Interviewer: What surface of the target does the binder cover?

Designer: A mostly helical patch, with an adjoining loop, on a helix-turn-helix domain protein from Clostridiaceae. It mixes charged and hydrophobic side chains. All structures and binding effects here are computed estimates, untested by experiment.

Interviewer: The target sequence is: MAWLLLKAASRKTGHPEHRLRQWCKQKKIRFNMAGNRYIINDEWLDEDLEKMALENIKPQNNKNEYGKLRKINA

The starting binder, a nanobody, is: QVQLQESGGGLVQPGGSLRLSCAASGRTSGLRAMGWFRQAPGKGREFVASIGALGLLTDYTDSVKGRFTISRDNAKNTMYLQMNNLKPEDTATYYCARGMLLLGRFIEENVEHWGQGTQVTVSS

Folding the sequences together gives this model.
């Protein structure tokens, strides 16, 4: 188990830090705070990102297009 | 300290089927994406298929789409690759891999643990 600063999480996932921070603020990614810095648990990060991708490719009027990169086998 | 053990490889005729399994053991902290890479003799290792930690997100290289199906059973810490309509060009050593996705893709650089590989040979 490792808690990642946004820079490390960005390097591992390819998502920009500002996007990861935004998703934390929107409660889409679980996180904690170390002082005033965001930290993300690497055990949960892929899970949370996968849940968001599922929501983006559901048949809804959602303008986020990130789900175009993956198909869901649910 | 995660160990990955592949099984299900073998020799099969063109058009045949095989099911590969990859059992994860050891101290697994949290769920991870898993996938299969393959390497034919004299070639680089290439991505075949991946499945997200929850089993909801899958990806395939173009040459196997419609023929291969990846799945996982998290209660058994096991991932599967059903390979149908096998062709001679599918002949390779297949490696199980476990790691994190990069923008939803499973790349070798993000692999944390590798299996030792299982041979799949498609020949008359």
């Amino acid at each position: 188990m490792a808690w990642l600063l946004l820079k490390a999480a960005s390097r591992k996932t390819g998502h920009p830090e500002h996007r990861l921070r935004q998703w934390c603020k929107q409660k889409k990614i679980r996180f904690n705070m170390a002082g005033n810095r965001y930290i993300i648990n690497d055990e949960w990060l892929d899970e949370d990102l996968e849940k968001m991708a599922l929501e983006n490719i559901k048949p809804q009027n959602n303008k986020n297009e990130y789900g175009k990169l993956r198909k869901i086998n649910a | 300290q995660v160990q990955l053990q592949e099984s299900g490889g073998g020799l099969v005729q063109p058009g045949g089927s095989l099911r590969l399994s990859c059992a994860a053991s050891g101290r697994t902290s949290g769920l991870r994406a898993m996938g299969w890479f393959r390497q034919a003799p004299g070639k680089g290792r290439e991505f075949v298929a991946s499945i997200g930690a929850l089993g909801l997100l899958t990806d395939y290289t173009d040459s196997v789409k419609g023929r291969f199906t990846i799945s996982r059973d998290n209660a058994k810490n096991t991932m599967y690759l059903q390979m149908n309509n096998l062709k001679p060009e599918d002949t390779a050593t297949y490696y199980c891999a476990r790691g994190m996705l990069l923008l939803g893709r499973f790349i070798e650089e993000n692999v944390e643990h590798w299996g030792q590989g299982t041979q799949v040979t498609v020949s008359s």

Numbering runs sequentially along each chain, without an antibody scheme. What would you expect from L56M, in the binder's CDR2 loop?

Designer: Expect roughly unchanged binding. Methionine is a more flexible hydrophobic residue than leucine, but neither this candidate nor the starting design settles reliably on the target, so there are no trustworthy contacts to compare.

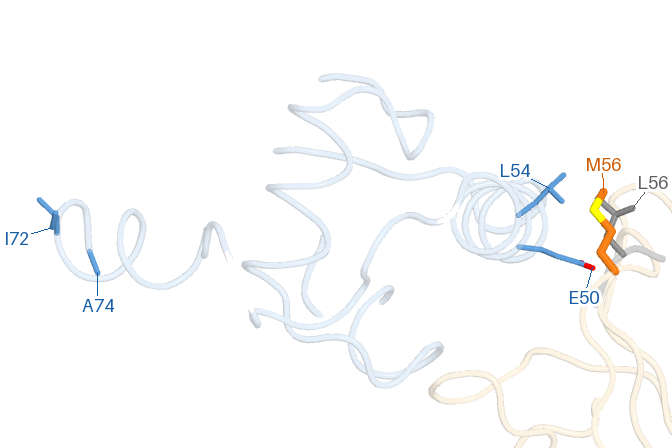
L56M near target Glu50 and Leu54, with the old side chain gray, the new one orange and target residues blue. These views use one predicted model apiece and draw its polar contacts as dashes; the text counts only contacts that most of the models share.

Interviewer: Would you predict weaker binding with L57I, next door?

Designer: No, comparable binding is predicted. Isoleucine only moves the side chain's branch point, and the binder's placement stays uncertain.

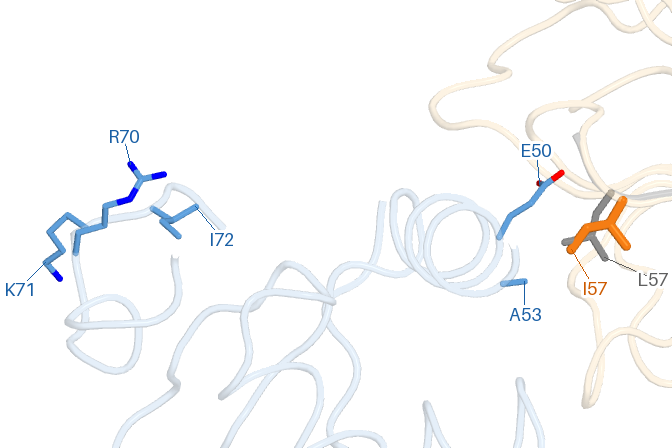
L57I with target Glu50, Ala53 and Arg70.

Interviewer: Verdict on A53Y, also in CDR2?

Designer: Predicted to be detrimental. A large aromatic ring replaces a methyl group, though without a dependable pose I can't say what it disturbs.

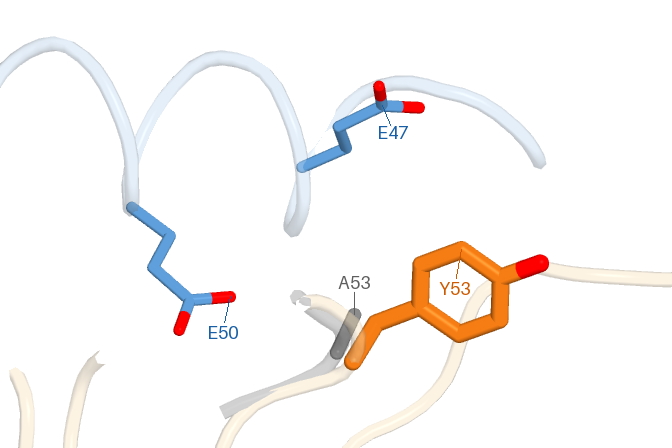
A53Y with target Glu47 and Glu50.

Interviewer: What would you expect from N110L, in CDR3?

Designer: Weaker binding is expected. Leucine gives up asparagine's ability to hydrogen-bond through its side chain, but the models are too uncertain to confirm that as the cause.

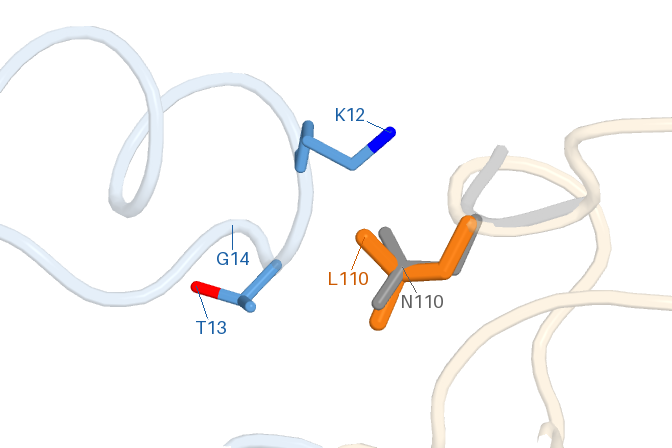
N110L with target Lys12, Thr13 and Gly14, the old binder overlaid on the new pose.

Interviewer: Is the candidate with T58N, in CDR2, predicted to bind less well?

Designer: No, it is predicted to bind comparably. One small polar residue replaces another, and the docking remains unresolved.

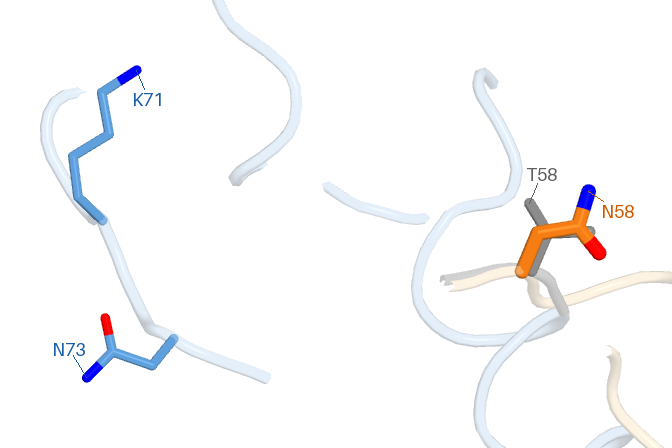
T58N with target Lys71 and Asn73.

Interviewer: Your verdict on L54A, in the same loop?

Designer: Neutral, by prediction. Trimming this leucine removes hydrophobic surface, but with no defined interface, that says little about its worth.

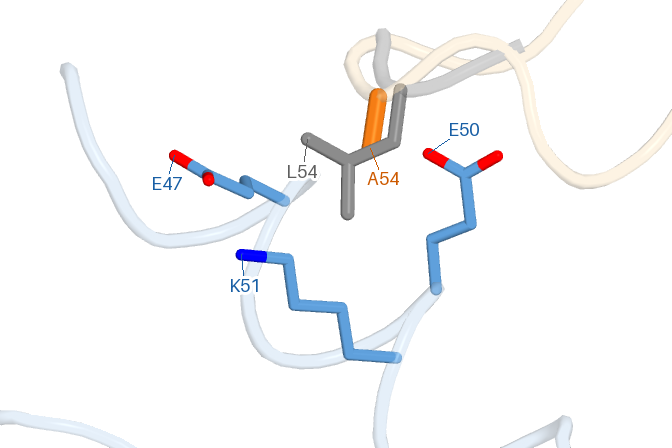
L54A with target Glu47, Glu50 and Lys51.

Interviewer: What if R105D reverses a charge in CDR3?

Designer: Expect about the same binding. Neither charge gives the binder a clear place to sit.

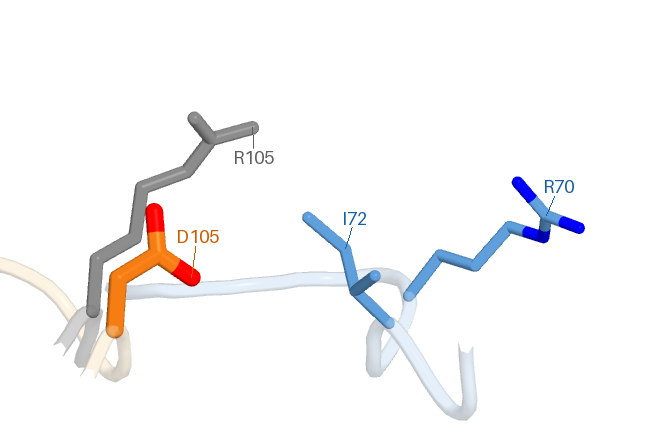
R105D with target Arg70 and Ile72.

Interviewer: Would G104Q, beside it, be expected to weaken binding?

Designer: No, I'd anticipate little difference. Adding a polar side chain leaves the pose in doubt, and the starting sequence remains the best design so far.

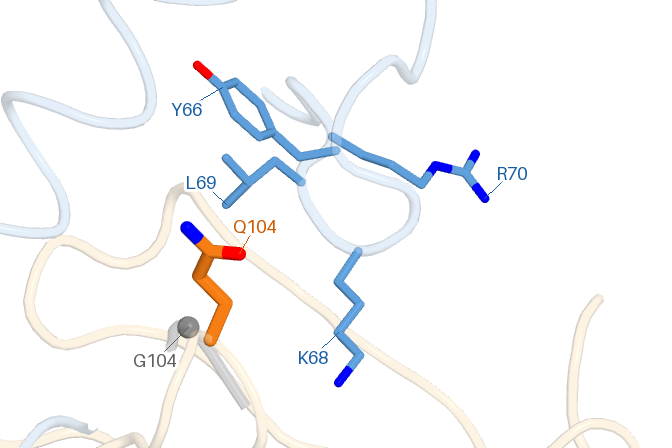
G104Q with target Tyr66, Lys68, Leu69 and Arg70.

Interviewer: Verdict on A33H, in CDR1?

Designer: Strongly beneficial in the prediction, and a credible pose emerges. Binder His33 rests against target Asp46 and makes hydrogen bonds to it, one involving backbone. Histidine's ring can donate a hydrogen bond to a carboxylate, which alanine's methyl cannot, so it plausibly anchors the binder. This becomes the best design so far.

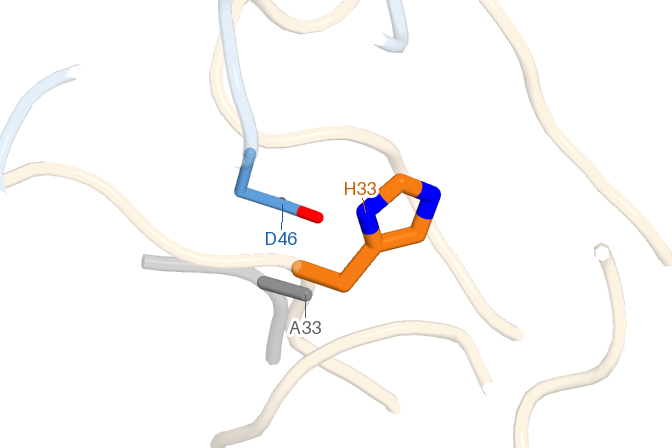
A33H with target Asp46.

Interviewer: With that carried forward, what would you expect from neighboring R32H?

Designer: The prediction is weaker binding. Binder Arg32 forms a salt bridge with target Asp42 and hydrogen-bonds to its backbone, despite lying near the like charge of target Lys12. Histidine, shorter and mostly neutral, merely leans against Asp42. Losing those bonds seems to outweigh any relief from repulsion.

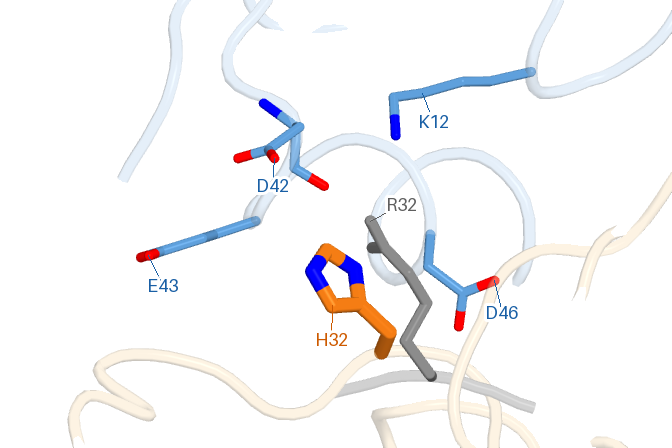
R32H with target Lys12, Asp42, Glu43 and Asp46.

Interviewer: Would you expect the candidate with G52I, in CDR2, to bind less well than the best design so far?

Designer: Yes, far weaker binding is predicted. Binder Gly52 only grazes target Glu50, and with isoleucine the pose becomes unreliable. There may be no room for a branched side chain, or the loop may need glycine's flexibility.

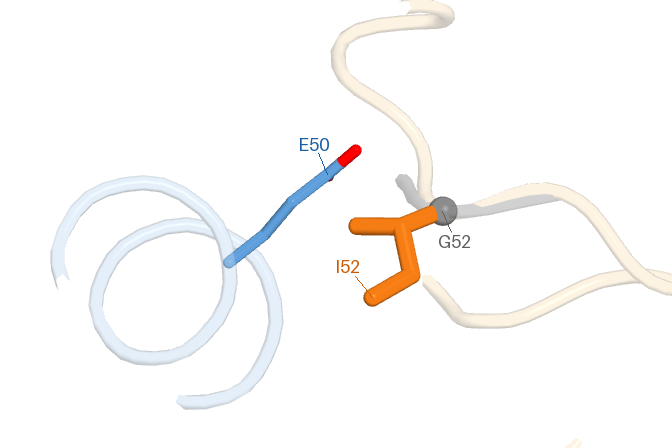
G52I with target Glu50, the variant overlaid on the earlier pose.

Interviewer: And the verdict on R32Q?

Designer: Predicted to be severely detrimental. Glutamine can hydrogen-bond but cannot replace the salt bridge to target Asp42, and the binder loses its defined placement. Both replacements suggest that arginine's charge and reach matter, though the contacts don't explain why glutamine fares worse than histidine.

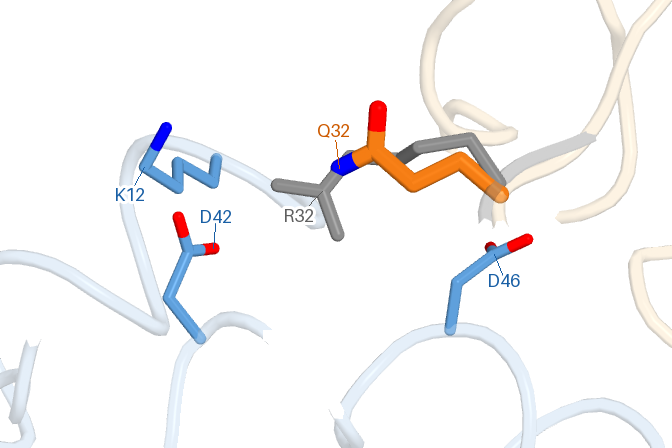
R32Q with target Lys12, Asp42 and Asp46, the variant overlaid on the earlier pose.

Interviewer: What would you expect from G104F, in CDR3?

Designer: Much stronger binding is expected. The glycine has no consistent contact, whereas binder Phe104 nestles against target His15, Trp23, Leu49, Met52 and Ala53. Burying a ring in that largely hydrophobic patch likely drives the gain. The earlier glutamine isn't a clean comparison, since that candidate lacked His33.

Elsewhere, binder Leu31 picks up target Glu47, binder Met100 meets target Leu49, and binder Leu101 gains a backbone hydrogen bond to target Asp46. Binder Leu54 loses a contact with target Glu50. This is now the best design so far.

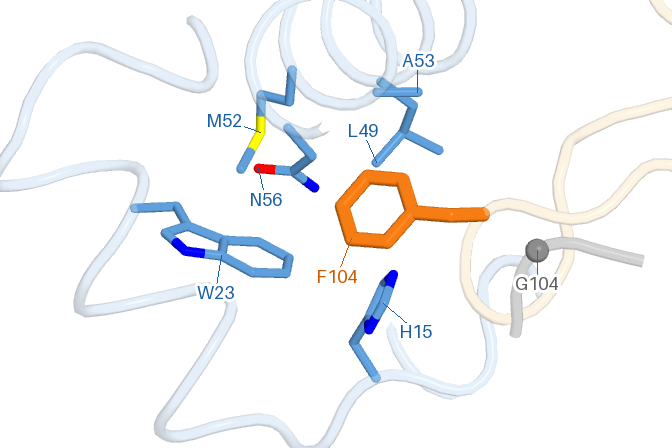
G104F with target His15, Trp23, Leu49, Met52 and Ala53.

Interviewer: Building on that, is the candidate with L56K, in CDR2, expected to bind less well?

Designer: Yes, much weaker binding is predicted. Binder Leu56 makes a backbone hydrogen bond to target Glu50 and lies against both that residue and target Leu54. Lysine might seem suited to a glutamate, yet the pose is no longer dependable. The position probably needs a hydrophobic side chain, which fits methionine's neutral result, although that comes from a design with no settled pose.

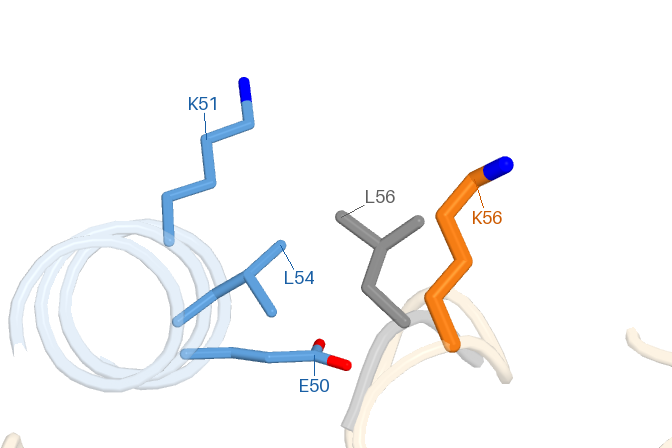
L56K with target Glu50, Lys51 and Leu54, the variant overlaid on the earlier pose.

Interviewer: Verdict on L102Y, in CDR3?

Designer: Beneficial, as modeled. Binder Leu102 touches only target Thr13, while tyrosine extends to Gly14 too. A flat ring may lie well over a glycine, which leaves its backbone exposed. Binder Met100 gives up contact with target Lys12, but the candidate becomes the best design so far, carrying Tyr102 alongside His33 and Phe104.

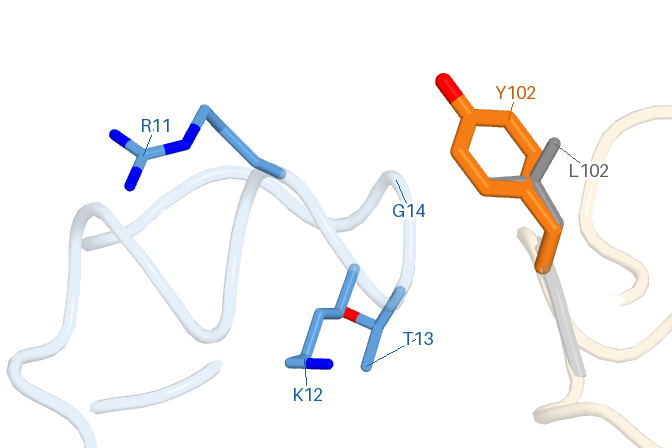
L102Y with target Arg11, Lys12, Thr13 and Gly14.

Interviewer: What would you expect from G55R, in CDR2?

Designer: I'd expect roughly unchanged binding. Arginine keeps glycine's backbone hydrogen bond to target Glu50 but adds no salt bridge. Binder Leu56 and Leu57 gain contacts with target Lys51 and Ala53, respectively, without evident benefit, so the glycine stays.

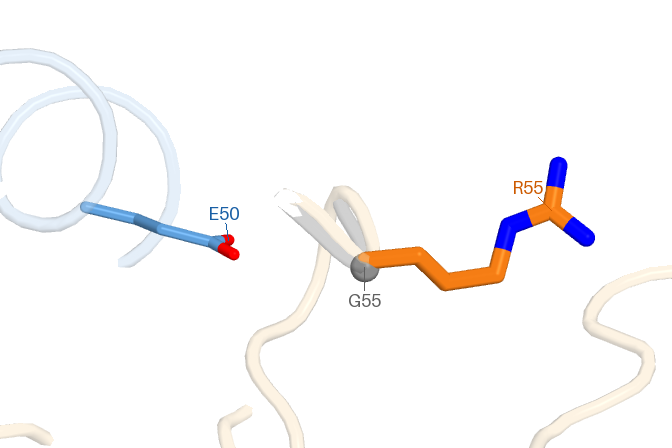
G55R with target Glu50.

Interviewer: Would you predict weaker binding from Y102N?

Designer: Yes, far weaker in the prediction. Binder residue 102 leaves target Thr13 and Gly14 to sit against Lys12 and Asp42, hydrogen-bonding to Asp46 and the Asp42 backbone. The whole pose shifts, bringing binder Leu101 to target Asp42 and Glu43, and binder Phe104 to target Thr13.

Binder Arg32 moves clear of target Lys12 but loses its salt bridge and hydrogen bond with Asp42. The new bonds apparently cannot make up for that and the lost tyrosine contacts.

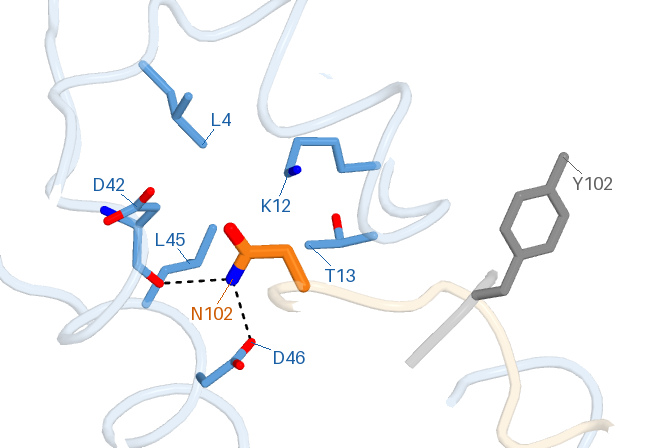
Y102N with target Lys12, Thr13, Asp42 and Asp46, the old binder overlaid on the new pose.

Interviewer: Verdict on G55N?

Designer: Predicted to be neutral. Asparagine just brushes target Glu50, and the backbone hydrogen bond disappears at no clear cost. Together with the arginine result, that suggests a tolerant position. The edit isn't kept.

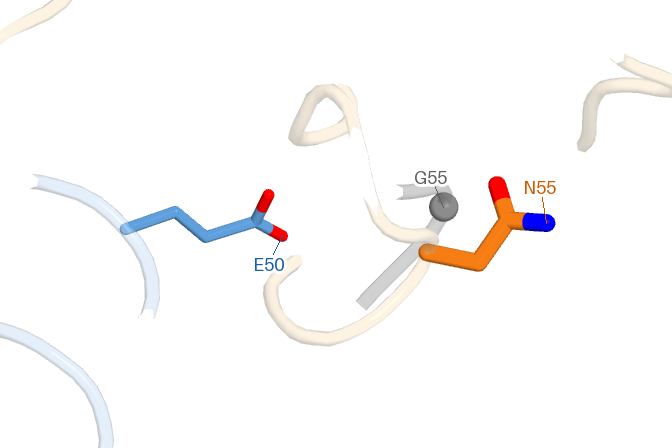
G55N with target Glu50.

Interviewer: Which design comes out best overall?

Designer: The one combining A33H, G104F and L102Y. It has a confidently modeled interface and is predicted to bind far better than the start.

Its sequence is: QVQLQESGGGLVQPGGSLRLSCAASGRTSGLRHMGWFRQAPGKGREFVASIGALGLLTDYTDSVKGRFTISRDNAKNTMYLQMNNLKPEDTATYYCARGMLYLFRFIEENVEHWGQGTQVTVSS

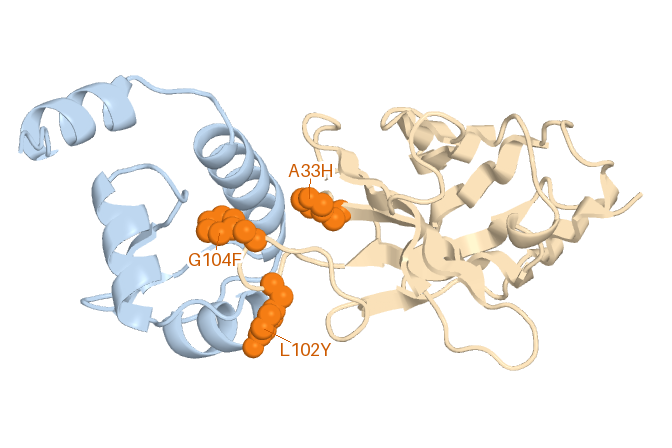
The whole final complex, with the target pale blue, the binder pale orange and side chains that differ from the start as orange spheres.

Interviewer: So what does this target want from a binder?

Designer: The predictions favor polar anchors on its acidic residues and aromatic rings nearby. In CDR1, that means a long, positive Arg32 for target Asp42 and a hydrogen-bonding His33 for target Asp46. In CDR3, they favor Phe104 on the hydrophobic patch around target Trp23, Leu49 and Met52, and Tyr102 over target Thr13 and Gly14.

In CDR2, binder residues 53 to 57 surround target Glu50 with backbone hydrogen bonds. The models prefer glycine at binder position 52 and a hydrophobic residue at 56, while 55 tolerates change. Binder Ala53 and Asn110 also look worth keeping, since the final model puts them against target Glu47 and the Lys12 backbone, respectively, though their replacements were judged without a reliable pose.

On the binder, the predictions argue against bulk at 52 or 53, losing the charge at 32, lysine at 56 and a small polar residue at 102. A nearby target glutamate alone is no reason to add positive charge, and extra hydrogen bonds may not help if they displace an existing anchor.